# Side-chain substitutions in a minibinder against a HutD family protein

The target was a HutD family protein from Rhodococcus.

Target sequence: MPTPIEIVHHEDRTRVPWKNGAGFTEEIAVDDAWRISVADLGADPTLFSAFAGRARVFTVIGDFGVTFEIDGQPTSIAPLEPFPFDGALTPTCVPDGPTKAFNIMVDDASRAATVQRVDLTEQSVTTDPDAVTAVYVHLGRAGDAGPGDCLLVRHESIEIAGTATVLVAVIREIRHRMPEATAEQAPASH

Starting binder sequence: MKLSEEDKKYFRAVITELLKKGEITEENYEEFLKVKSPEQIEEMLKNLPSPTQAKIRWFLEGNI

None of these binders was made or assayed; every structure and binding effect described is a prediction.

## Helix 1 and the binder's C-terminal end

The first candidate changed lysine 21 to tyrosine and asparagine 63 to aspartate, and was favored by the calculation. Lys21 in helix 1 had hydrogen-bonded to the backbone of target Asp12, whereas Tyr21 lay against target Arg13, Thr14 and Arg15. In the tail, Asp63 kept the asparagine's contacts and added hydrogen bonds to target Asn20. Either substitution could have supplied the gain. Both were carried forward, and this candidate became the reference, the best design so far and the basis for further substitutions.

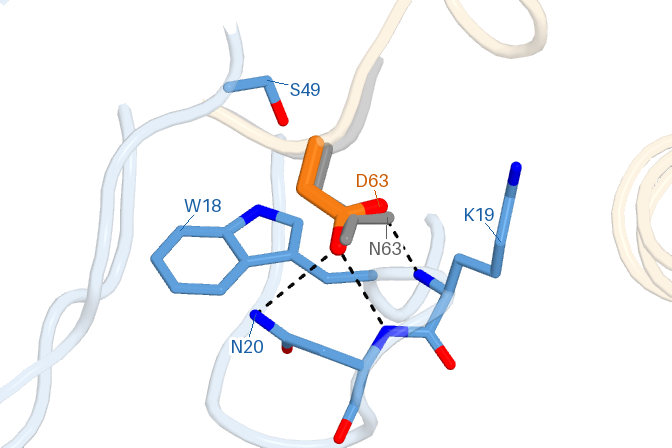
Asparagine 63 (gray, the old side chain) to aspartate (orange, the new), with target Trp18, Lys19, Asn20 and Ser49 in blue. Here and below, any dashes link polar atoms that lie close in one sampled model; the text follows the consensus of the predictions, so the two can differ.

Changing glutamate 61 to leucine and glycine 62 to tryptophan made predicted affinity fall sharply. Leu61 still touched target Phe51 but could not replace the glutamate's salt bridge with target Arg54. Trp62 found no stable partner, and binder Trp58 lost contact with target Phe51. The missing charge, the added bulk or both may have been responsible.

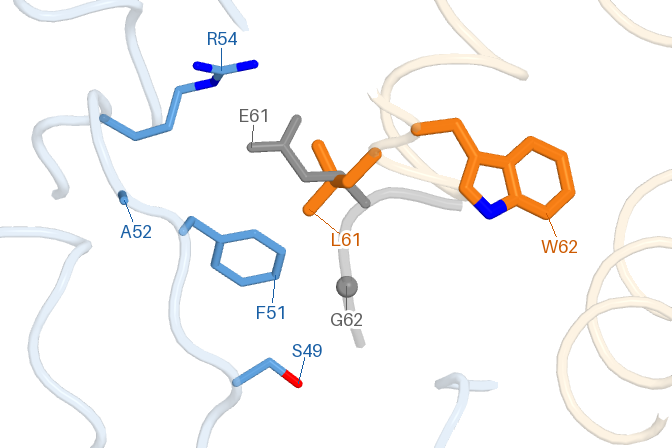
Glutamate 61 to leucine and glycine 62 to tryptophan, beside target Ser49, Phe51, Ala52 and Arg54.

The substitution of glutamate 17 to alanine was disfavored. From helix 1, Glu17 had reached both Val16 and Pro17 of the target, while alanine reached only Val16. Binder Asp63 also lost some contact with target Lys19 and Asn20. The glutamate's length probably mattered, since even a charged residue can provide packing through its methylene groups.

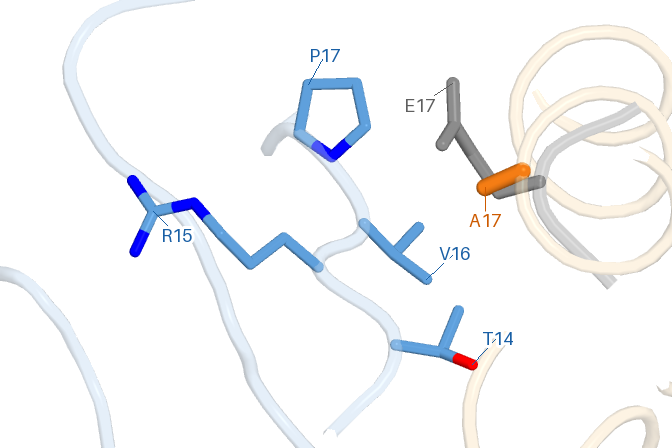
Glutamate 17 to alanine, alongside target Thr14 through Pro17.

Aspartate 7 to asparagine, combined with tyrosine 10 to glutamine, had a strongly negative predicted effect. Asp7 had formed a salt bridge with target Lys19, which neutral Asn7 only grazed. Tyr10 had rested against target Trp18 and Lys19 and hydrogen-bonded to the backbone of Pro17; Gln10 retained just the Lys19 contact. Helix 1 thus lost a charge pair and an aromatic ring together, and their costs could not be separated.

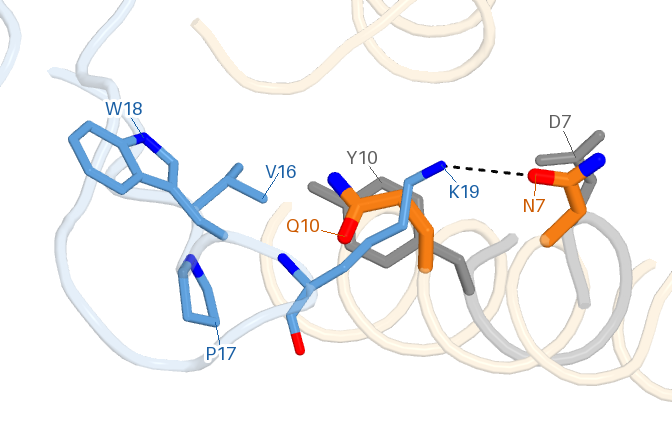
Aspartate 7 to asparagine and tyrosine 10 to glutamine, facing target Val16 through Lys19.

## Helix 4 and its surroundings

Predicted affinity fell steeply with the change of tryptophan 58 to glycine. The indole had nestled among target Trp34, Arg35, Phe51, Arg54 and Met105, touched Val30 and hydrogen-bonded to the backbone of Asp31. Glycine left only a faint contact with target Arg35. Tryptophan appeared to suit this pocket by combining a broad nonpolar face with a hydrogen-bond donor, although glycine may also have destabilized helix 4.

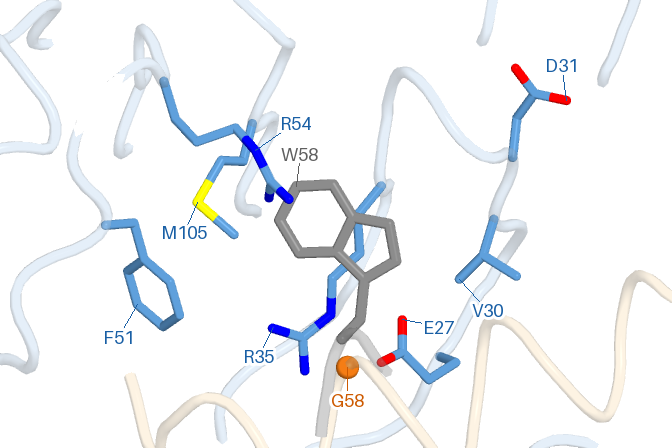
Tryptophan 58 to glycine, among target residues including Val30, Asp31, Arg35, Phe51, Arg54 and Met105.

The next candidate, alanine 54 to lysine, was disfavored by the calculation. Ala54 had sat against target Asp31; lysine formed a salt bridge with that residue and also reached Asp32. However, binder Lys55 lost its salt bridge with target Glu27 and its contact with Val30, and binder Tyr10 lost its hydrogen bond to target Pro17. The new charge pair apparently did not repay the disturbance elsewhere.

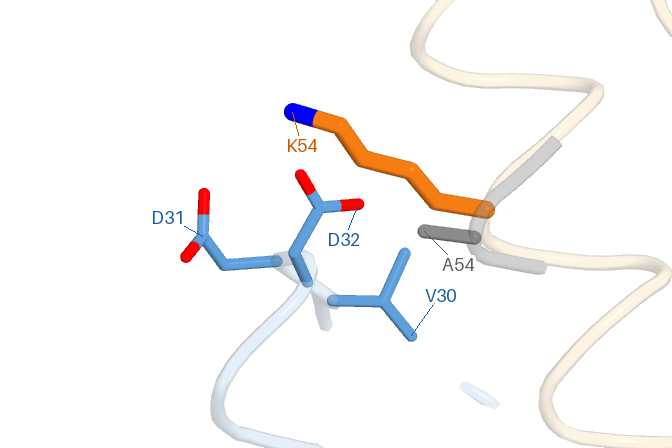
Alanine 54 to lysine, near target Val30, Asp31 and Asp32.

Pairing tyrosine 10 to glutamine with glycine 62 to valine was heavily disfavored. The binder could not be placed reliably on the target, so contacts offered no explanation. Both positions had figured in earlier, strongly disfavored pairs, which cast suspicion on each without isolating either.

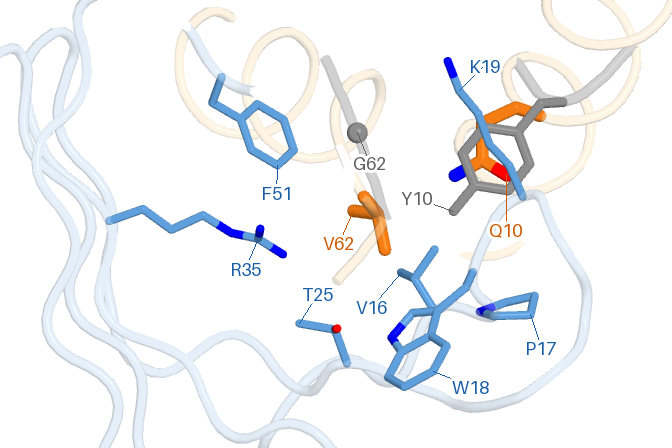
Tyrosine 10 to glutamine and glycine 62 to valine, with target Val16 through Lys19, Thr25, Arg35 and Phe51.

With lysine 55 to methionine, predicted affinity rose. Methionine gave up the salt bridge with target Glu27 but stayed against Glu27 and Val30 and additionally reached Thr14. Binder Glu23 also gained packing against that threonine, while a few contacts elsewhere lapsed. The site seemed to value a flexible nonpolar chain above a charge, which is costly to withdraw from water. Met55 joined Tyr21 and Asp63 in the new reference.

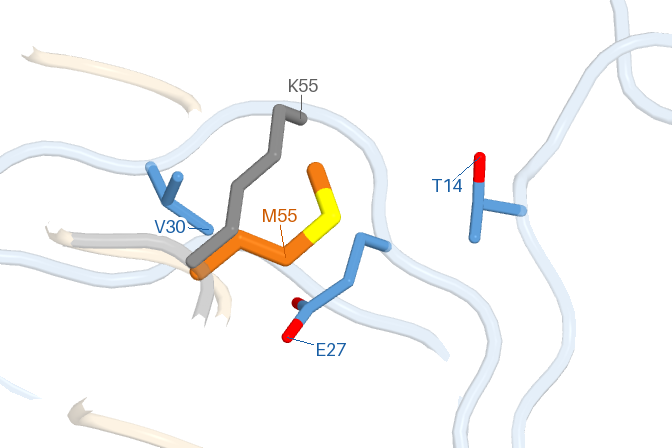
Lysine 55 to methionine, with target Thr14, Glu27 and Val30.

Glutamate 23 to arginine together with phenylalanine 59 to asparagine left predicted affinity essentially unchanged. In its loop, Arg23 kept a hydrogen bond to target Thr14 but lost the packing there. Phe59 had covered target Val16, Thr25 and Glu27; Asn59 still touched Val16 and hydrogen-bonded to Glu27 and Arg35. Polar bonds may have offset the lost ring on this partly charged surface. Neither substitution was retained.

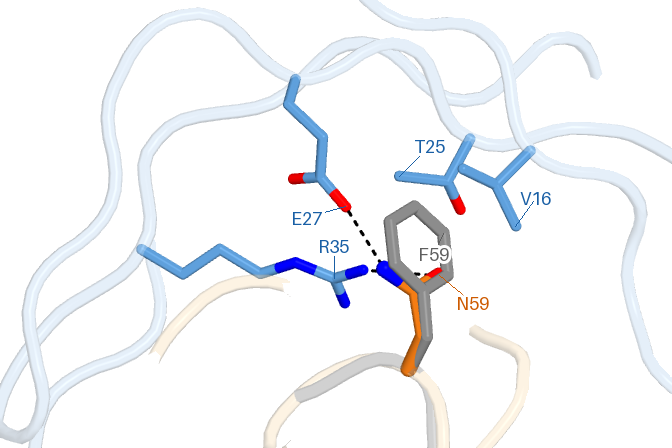
Phenylalanine 59 to asparagine, facing target Val16, Thr25, Glu27 and Arg35.

## Around target Lys19 and Val30

The predicted effect of proline 51 to valine plus aspartate 63 to tyrosine was negative. Valine, like proline, scarcely reached target Val30. Tyr63 lay against target Trp18, Lys19 and Asn20 but lacked the aspartate's hydrogen bonds to the latter two. Their loss was the likelier cause, though a contribution from Val51 could not be excluded.

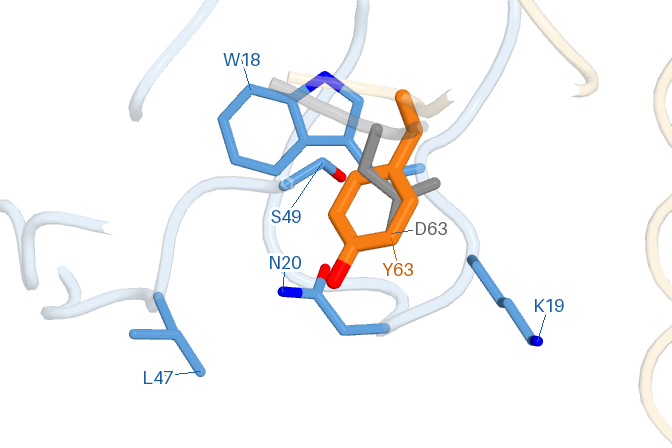
Aspartate 63 to tyrosine, beside target Trp18, Lys19, Asn20, Leu47 and Ser49.

Made alone, the substitution of tyrosine 10 to aspartate lowered predicted affinity. Asp10 touched target Lys19 without forming a salt bridge, and the tyrosine's contacts with target Pro17 and Trp18 disappeared. Binder Asp7 also lost its own salt bridge to that lysine. A second acid near the positive charge thus seemed a poor replacement for a ring that could both pack and hydrogen-bond.

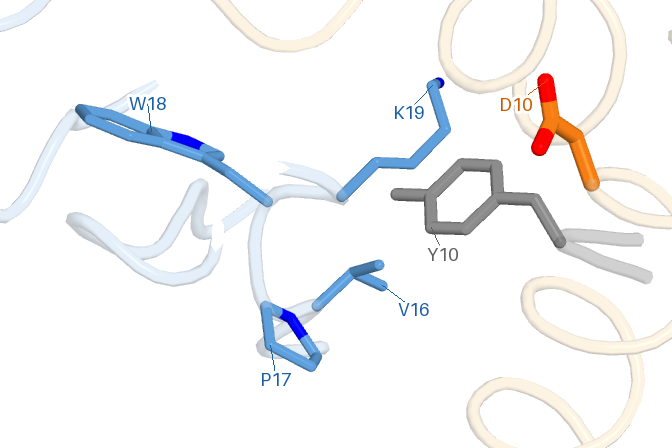
Tyrosine 10 to aspartate, against target Val16 through Lys19.

Proline 51 to glutamate was neutral in the calculation. The longer side chain settled against target Val30, which proline had only brushed. This extra contact from helix 4 brought no evident benefit, and the reference kept Pro51.

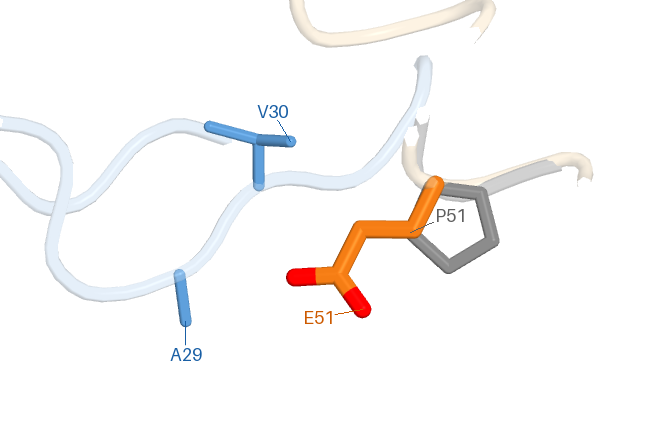
Proline 51 to glutamate, near target Ala29 and Val30.

The calculation disfavored aspartate 63 to methionine. The aspartate's hydrogen bonds to target Lys19, Asn20 and Ser49 vanished, leaving only a glancing contact with Lys19. Next door, binder Ile64 lost its packing against target Trp18 and Ala39. Together with the tyrosine candidate, this suggested that a short polar side chain fastened the tail to the target loop better than a larger, more hydrophobic one.

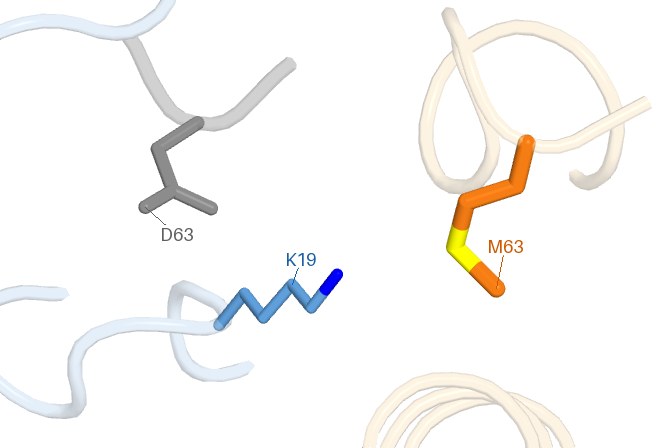
Aspartate 63 to methionine near target Lys19, with the old binder superimposed on the new pose.

## The target surfaces at Arg13 and Phe48

Changing tyrosine 21 to tryptophan made little difference to predicted affinity. The larger ring preserved the contacts with target Arg13, Thr14 and Arg15 and extended to Asp12. Tyrosine perhaps already covered the useful part of this surface, and it remained in the reference.

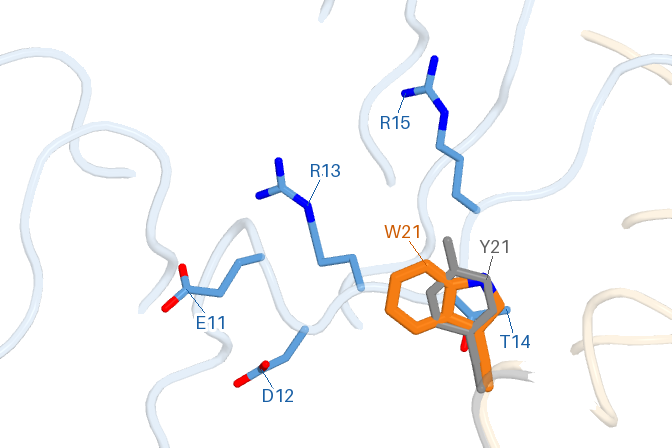
Tyrosine 21 to tryptophan, along target Glu11 through Arg15.

Isoleucine 64 to methionine had no appreciable predicted effect. Both terminal residues lay against target Trp18, Ala39 and Phe48. Methionine also reached target Phe58 and Asn103, and its backbone hydrogen-bonded to target Arg56 instead of Ser49. The pocket appeared to accept either nonpolar shape, and Ile64 was kept.

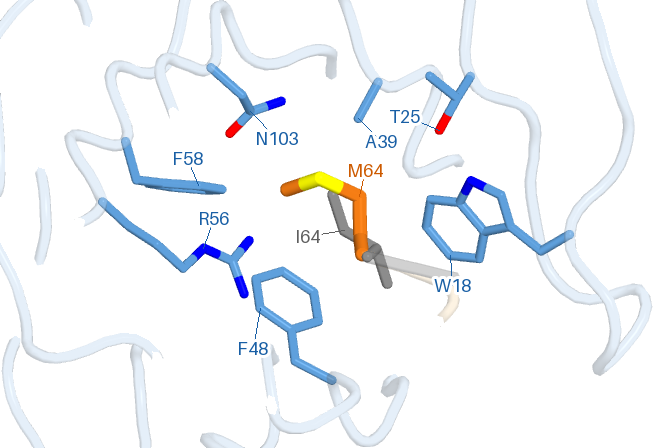
Isoleucine 64 to methionine, among target residues including Trp18, Ala39, Phe48, Arg56, Phe58 and Asn103.

## The interface as a whole

The best design overall carried lysine 21 to tyrosine, lysine 55 to methionine and asparagine 63 to aspartate. The calculation favored it over the starting binder and modelled its interface with confidence.

Final binder sequence: MKLSEEDKKYFRAVITELLKYGEITEENYEEFLKVKSPEQIEEMLKNLPSPTQAMIRWFLEGDI

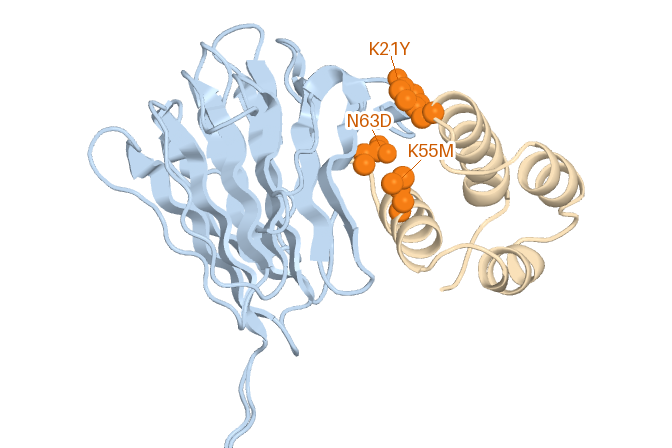
The final complex, with the target pale blue, the binder pale orange and the substituted side chains Tyr21, Met55 and Asp63 as orange spheres.

In helix 4, the predictions favored tryptophan at position 58 for the pocket around target Phe51, methionine over lysine at 55, and small alanine over lysine at 54. In helix 1, they favored Tyr10 against target Pro17 through Lys19, and the reach of Glu17. In the tail, they favored short, hydrogen-bonding Asp63 at the target's Lys19–Asn20 loop. Support for an aromatic ring at binder position 21, for Gly62, and for Asp7 and Glu61 opposite target Lys19 and Arg54 came from paired substitutions and was less certain.

The calculation tolerated glutamate at binder position 51, tryptophan at 21, methionine at 64, and Asn59 together with Arg23. The changes it argued against were removing the rings at 10 or 58, shortening residue 17, placing a large hydrophobic residue at 63 and, more tentatively, enlarging residue 62 or neutralizing the acids at 7 and 61. Additional contacts, even a new salt bridge, were not by themselves enough to raise predicted affinity.